# Shaping a minibinder to the loops of mannose-6-phosphate isomerase

The surface this binder covers is made mainly of two loop segments on mannose-6-phosphate isomerase from Actinomycetes. One presents proline, tyrosine and leucine side chains. The other, at the end of the chain shown, mixes similar residues with a glutamate and a serine.

Target sequence: MQTCEIPDNRKEDAVPNDGFHPDLRPNNRSTRKRVRHVRSSELDDDTSQSEGMHRFAAISGRTVGSEKLWMGETHVAPAVASANHHHGESETAIFVRSGHPDFVFHDGTGEVRVSTNPGDYVFIPPYLPHREENPSPDEPAVVVVARSTQEAIVVNLPELYSL

The binder has 67 residues and starts out meeting the target mostly through its second helix.

Starting design: GYLELAERLEAQMEKLKRQIKETARKLRKTKSGEGRARYRKELKELKNKLITTTAFYQYTMYLYLNQ

A model of the two together, with the target as the first chain:
């Protein structure tokens, strides 16, 4: 839902009304006139956590007031795998900062494993069932995650394919 | 194409929904512990398959609408 009735001095301008629109007036939005800098020591660890996967928000509603973009890090312990899942309408971009995580999906004919190296980029389309794995027995993986939605949309799945 | 696949997935979803309703009815009427365990397992398997089929339908429709 649009929240165009959020407080007080907001005025609609010529931009579309279905998304984020910076408000140029100085009221409760004066902090939006600054570049927002989140230091690596200030990451927000008040996020959903799972065994062996620790998630930290860098760019979020809580940290910088973003409405759409979310960006953070996931630290994946050795030999840990996520559940199968998809992210609904979210587009997900991943940068492999360290380690060698695998991404597994089904292409309609079989399971496909995408093995990565540090410096690689991964894009996961909306609704695509997949999982992440850190196959290393002793090397953790760190990935930077950006997504097109503020909410963490995670729809857990029992399997990657049903036909 | 993608629309044909989506139609197959939708038909499978409807079939699964009917099977879930029937299996749930059988569970409610079954009194033996072994029978109830069997229907619970079957119900879980059907629900899992519906979740997965629904996910692939949504992905297929995303592809269709963005081709």

All structures and outcomes here are computed rather than measured, with each effect drawn from a comparison of modelled interfaces. Every mutant is built from the best design so far and judged against it.

## 1. F56Q

F56Q is predicted to be very helpful and is carried forward. On the binder's second helix, both Phe56 and the new glutamine rest against target Tyr161. That shared contact does not explain the gain, though a polar side chain may be better suited to lying beside the loop's backbone.

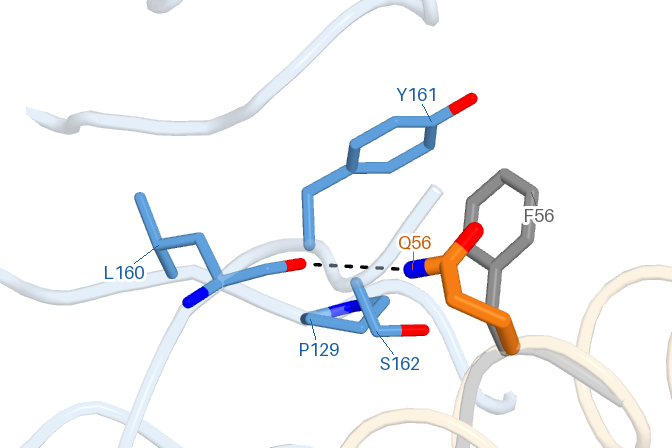
F56Q near target Leu160, Tyr161 and Ser162, with the old binder overlaid on the new pose, the old side chain gray, the new one orange and target residues blue. Only one of the repeated predictions is pictured each time, with dashes for its possible hydrogen bonds; the text follows the consensus of the predictions, so the two can differ.

## 2. L9H

L9H is expected to leave affinity about the same and is not kept. Leu9, on the binder's first helix, only grazes target Leu163. With histidine the binder shifts and the position has no lasting contact, so little seems to be lost or gained.

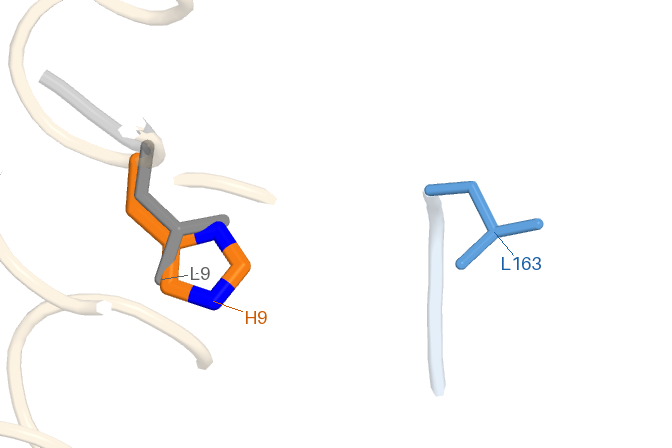
L9H beside target Leu163.

## 3. Q12H+Q56N

The predicted effect of Q12H+Q56N is strongly positive, and both replacements are kept. Binder His12 settles against target Leu163, which Gln12 only brushes. Binder Asn56 retains the contact with target Tyr161 and adds hydrogen bonds to the Ser162 side chain and the backbone of Leu160 and Ser162. Elsewhere, binder Lys49 gains a salt bridge to target Glu159.

An amide can both donate and accept hydrogen bonds, and the shorter asparagine may hold it at a better distance. Still, neither replacement can take the credit alone.

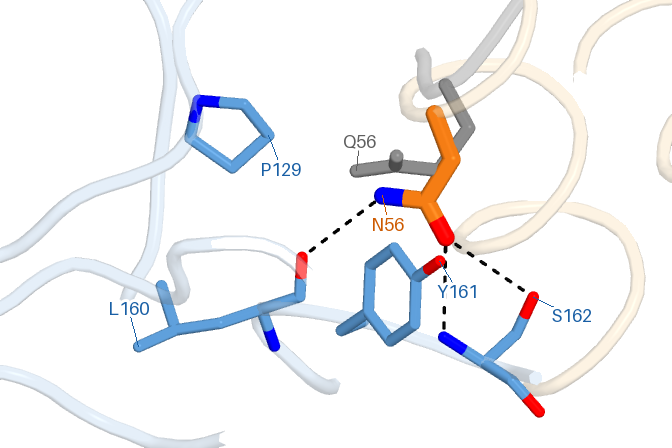
Q56N among target Pro129, Leu160, Tyr161 and Ser162.

## 4. Y59R

Y59R is expected to hurt considerably. Tyr59, on the binder's second helix, lies across target Tyr127, Leu128 and Pro129, whereas arginine misses the proline. A flexible, charged side chain is probably a poor substitute for a ring on this largely nonpolar patch.

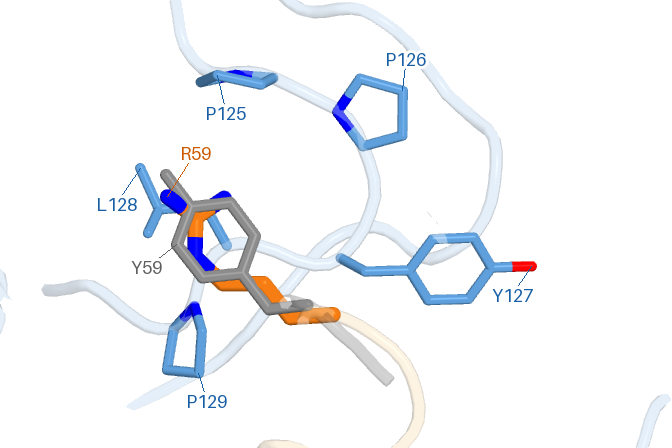
Y59R against the target loop from Pro125 to Pro129.

## 5. N56S

N56S is predicted to be very harmful. Serine keeps the hydrogen bond to the backbone of target Ser162 but loses asparagine's other bonds and its contact with target Tyr161. Binder His12 also comes off target Leu163. A lone hydroxyl seems too small to do the amide's work.

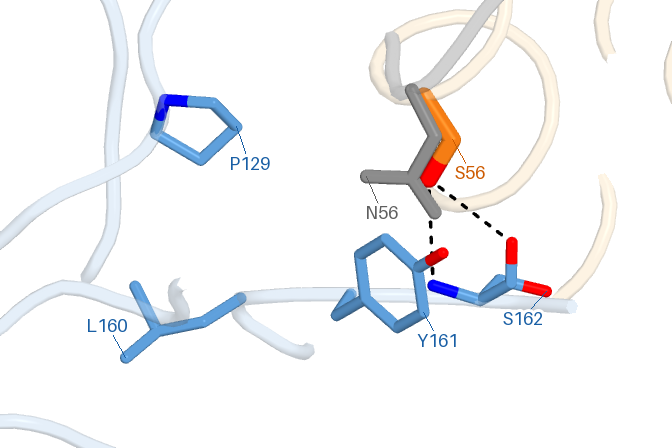
N56S beside target Leu160, Tyr161 and Ser162.

## 6. N48D

N48D is predicted to be harmless but offers no gain, so the best design so far stands. Either side chain at this second-helix position touches target Pro158, consistent with their similar shapes. The salt bridge from binder Lys49 to target Glu159 disappears, which suggests it contributes little.

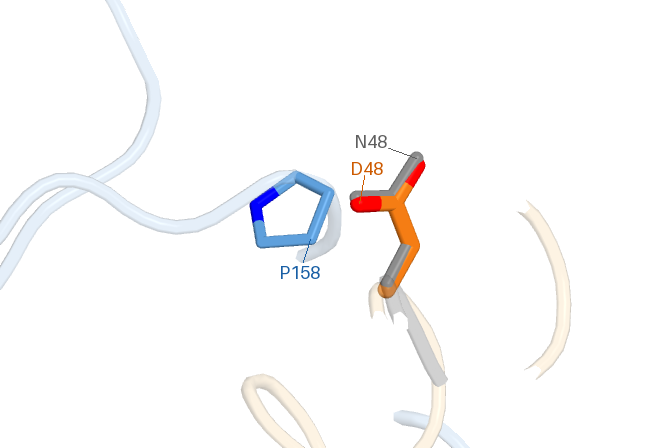
N48D next to target Pro158.

## 7. N56D+Y59V

Together, N56D+Y59V are expected to reduce affinity sharply. Binder Asp56 still bonds to target Ser162 but not to the Leu160 backbone, perhaps because a carboxylate cannot donate a hydrogen bond. Binder Val59 gives up target Tyr127 and Leu128, touching Pro129 and Tyr161. The whole binder shifts, and the loss cannot be assigned to one replacement.

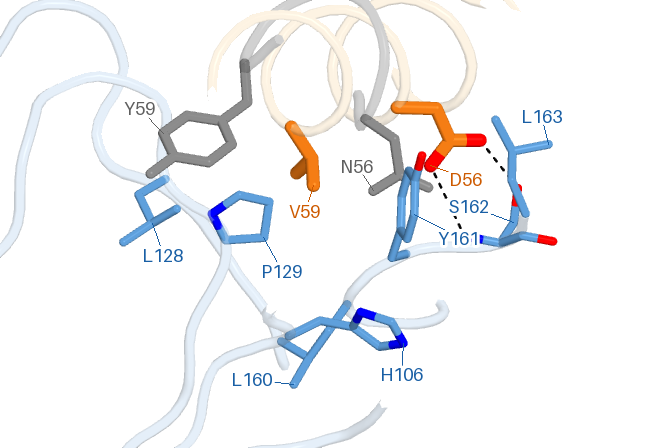
N56D+Y59V with target Leu128, Pro129 and Leu160 through Leu163.

## 8. H12R+N56F

For H12R+N56F, the predicted effect is strongly negative. Binder Arg12 trades contact with target Leu163 for a hydrogen bond to the Ser162 backbone. Binder Phe56 presses against target Pro129, Leu160 and Tyr161 but cannot make asparagine's hydrogen bonds. Either exchange could contribute to the decline.

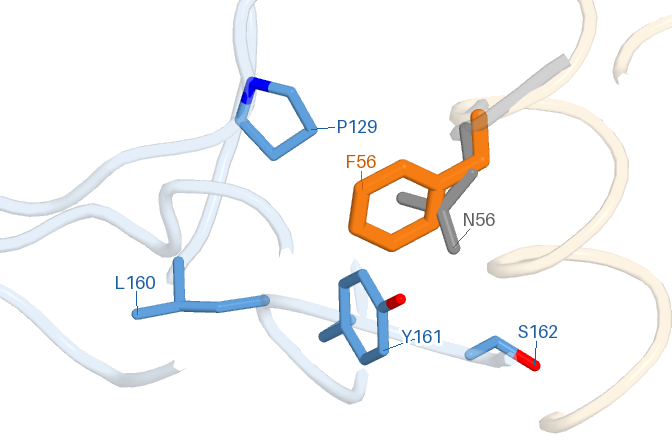
N56F among target Pro129, Leu160, Tyr161 and Ser162.

## 9. A55T

A55T is expected to hurt badly. Ala55, on the binder's second helix, sets its methyl group against target Leu157. The mutant cannot be placed reliably on the target, so its contacts are unknown. There may be no room for a branched side chain.

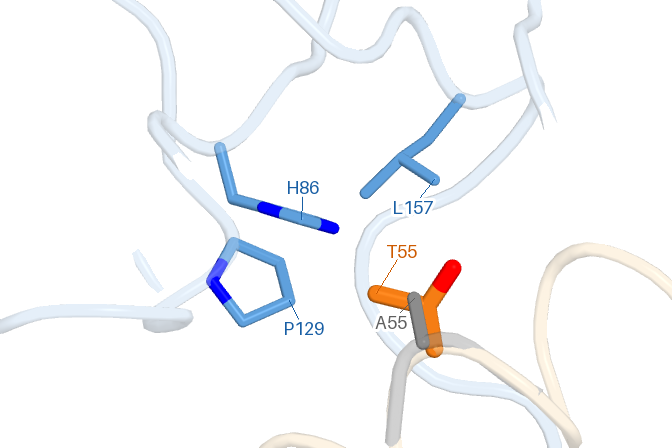
A55T overlaid on the earlier design's pose, near target His86, Pro129 and Leu157.

## 10. N48D+A55K

The N48D+A55K mutant is predicted to be very harmful. Binder Asn48 and Ala55 touch target Pro158 and Leu157 respectively, but the new complex is too uncertain to read. Because N48D alone is about neutral, the long, charged lysine is the likelier cause.

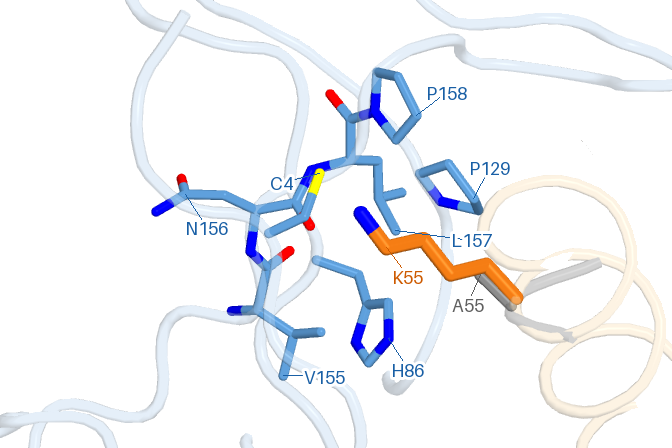
A55K overlaid on the earlier design's pose, near target His86, Pro129 and Val155 through Pro158.

## 11. T52I

T52I is expected to reduce affinity greatly. Thr52, on the binder's second helix, nestles against target Glu159, Tyr161 and Ser162 and forms a hydrogen bond to the Glu159 backbone. Isoleucine touches more of the loop but has no hydroxyl for that bond. Binder His12 and Tyr59 also lose target Leu163 and Pro129, respectively. Extra nonpolar contact apparently cannot cover these losses.

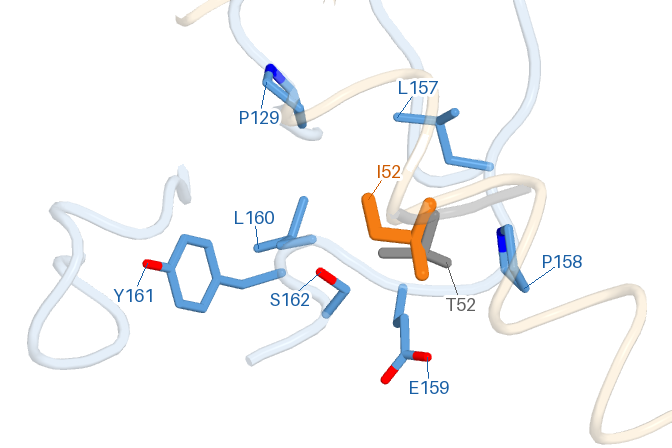
T52I beside target Pro129 and Leu157 through Ser162.

## 12. Q58M

Q58M has a negative predicted effect. Gln58, on the binder's second helix, skims target His86 and Tyr127. Methionine leans more fully on Tyr127, but binder Tyr59 loses target Pro129, so the new contact may come at a neighbor's expense.

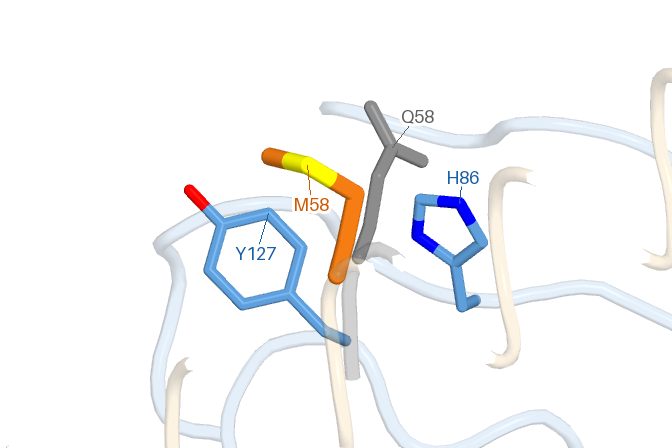
Q58M with target His86 and Tyr127.

## 13. N56Y

N56Y is predicted to be harmful. Tyrosine contacts target Pro129, Tyr161 and Leu163 and keeps a hydrogen bond to the Leu160 backbone, but asparagine's bonds to Ser162 are gone. Binder Leu9, Lys49 and Thr52 lose contacts too, suggesting that the ring disturbs the surrounding fit.

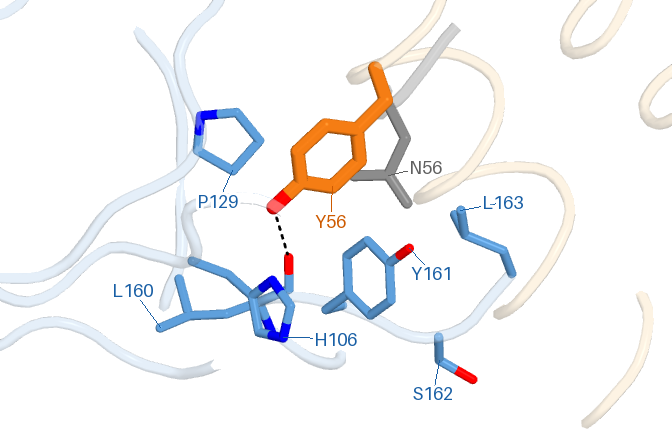
N56Y near target His106, Pro129 and Leu160 through Leu163.

## 14. Y62L

A large drop in affinity is expected from Y62L. Near the end of the binder's second helix, Tyr62 covers target Pro126 and Tyr127, while leucine reaches only the proline. Other contacts rearrange, with binder Tyr59 leaving target Pro129. The broad ring seems important for spanning this loop.

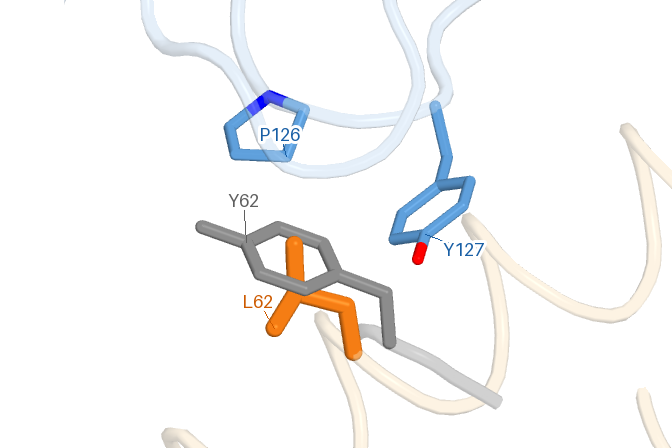
Y62L against target Pro126 and Tyr127.

## 15. Q58Y

The predicted effect of Q58Y is strongly negative. Where glutamine makes only glancing contact, tyrosine lies against target Pro7 and Tyr127. As with methionine, binder Tyr59 loses target Pro129. Larger, less polar side chains here may unsettle the helix, though the contacts do not explain the size of the drop.

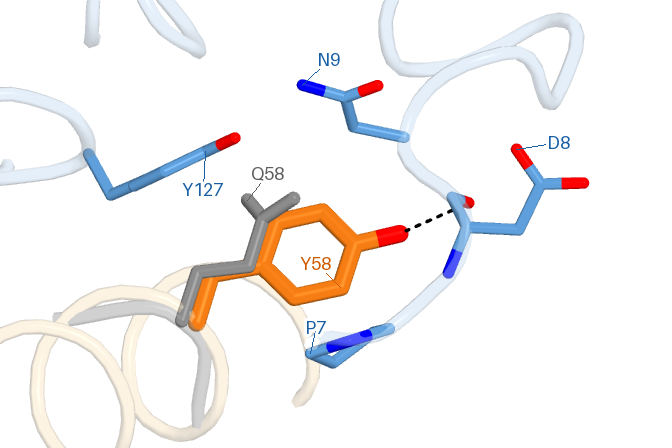
Q58Y near target Pro7, Asp8, Asn9 and Tyr127, with the old binder overlaid on the new pose.

## 16. I51P

I51P is expected to hurt. Binder Ile51 sits on target Pro158, whereas proline just brushes target Leu157, and several contacts change along the second helix. Proline lacks the backbone hydrogen that a helix relies on, so distortion may add to the lost packing.

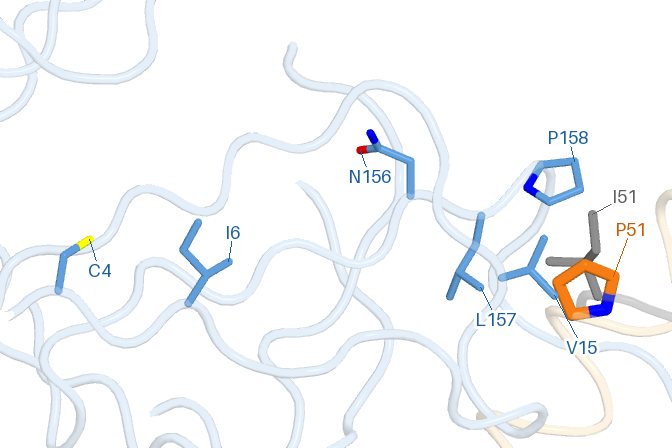
I51P near target Asn156, Leu157 and Pro158.

## 17. H12K

H12K is predicted to be harmful. Like arginine at this binder position, lysine exchanges contact with target Leu163 for a hydrogen bond to the Ser162 backbone. Histidine's compact ring against the leucine appears to be worth more than a bond from a flexible side chain.

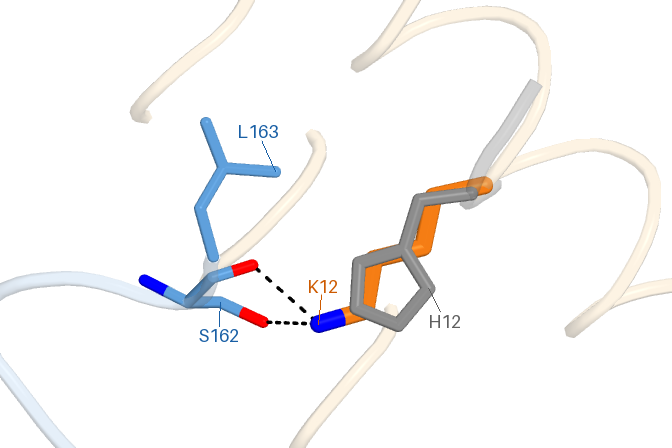
H12K beside target Ser162 and Leu163.

## 18. L9H

This time L9H is expected to enhance affinity, and the mutant becomes the best design so far. Binder Leu9 touches only target Leu163. Histidine keeps that contact, lies against target Tyr161, and forms hydrogen bonds to Tyr161 and the Ser162 backbone.

Nearby, binder Arg8 reaches target Leu163 and binder Lys49 loses its salt bridge. The bonds to target Ser162 also reshuffle: binder His12 gains one to its side chain, Thr53 switches to its backbone, and Asn56 keeps only the backbone bond.

The same replacement is neutral in mutant 2, before Q12H+Q56N. That pair plausibly seats the target's tail within reach of binder His9.

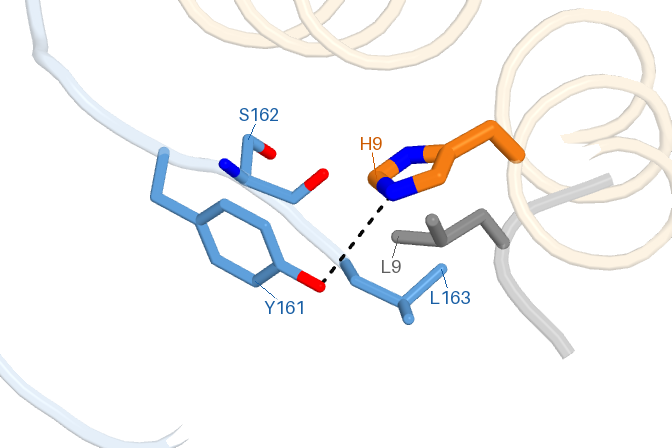
L9H with target Tyr161, Ser162 and Leu163.

## 19. K21I+T53N

K21I+T53N has a negative predicted effect and is not kept. Position 21, on the binder's first helix, has no persistent target contact with either residue. On the second helix, Asn53 loses threonine's packing and backbone hydrogen bond with target Ser162, and binder His9 loses its hydrogen bonds as well. The contacts point toward T53N, but neither replacement is tested alone.

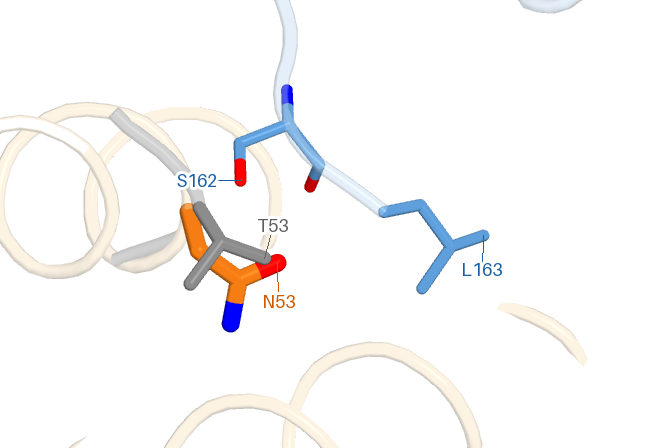
T53N beside target Ser162 and Leu163.

## What this target wants from a binder

The best design overall is mutant 18, which differs from the start by L9H+Q12H+F56N and is predicted to bind far better.

Final design: GYLELAERHEAHMEKLKRQIKETARKLRKTKSGEGRARYRKELKELKNKLITTTANYQYTMYLYLNQ

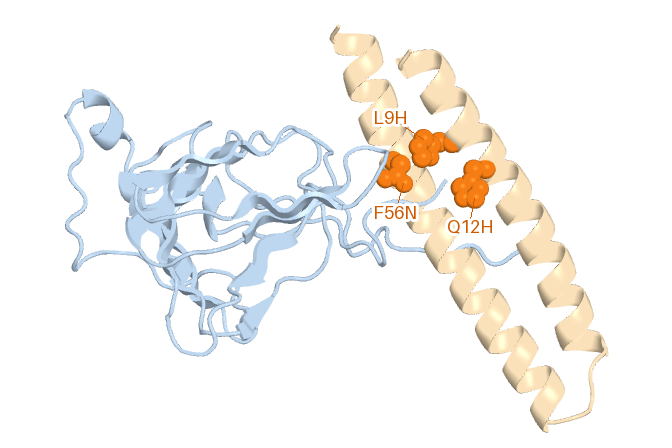
The final complex, with the target pale blue, the binder pale orange and the side chains that differ from the start as orange spheres.

Along the target's tail, the predictions favor compact polar side chains that both pack and form hydrogen bonds. Binder Asn56 engages the backbone of target Leu160 and Ser162, while binder His9 and His12 together cover target Tyr161 through Leu163. Threonine is preferred to isoleucine at binder position 52 and, less certainly, to asparagine at 53.

The remaining surface favors nonpolar contact of a suitable size. Binder Tyr59 and Tyr62 lay aromatic rings over target Pro126 through Leu128, binder Ile51 meets target Pro158, and the small binder Ala55 fits against target Leu157. Binder position 48 accepts asparagine or aspartate, and the salt bridge to target Glu159 appears dispensable.

On the binder, the predictions argue against enlarging position 55, adding hydrophobic bulk at 58, removing the rings at 59 or 62, placing proline at 51 or a long positive side chain at 12, and exchanging the amide at 56 for serine or an aromatic ring.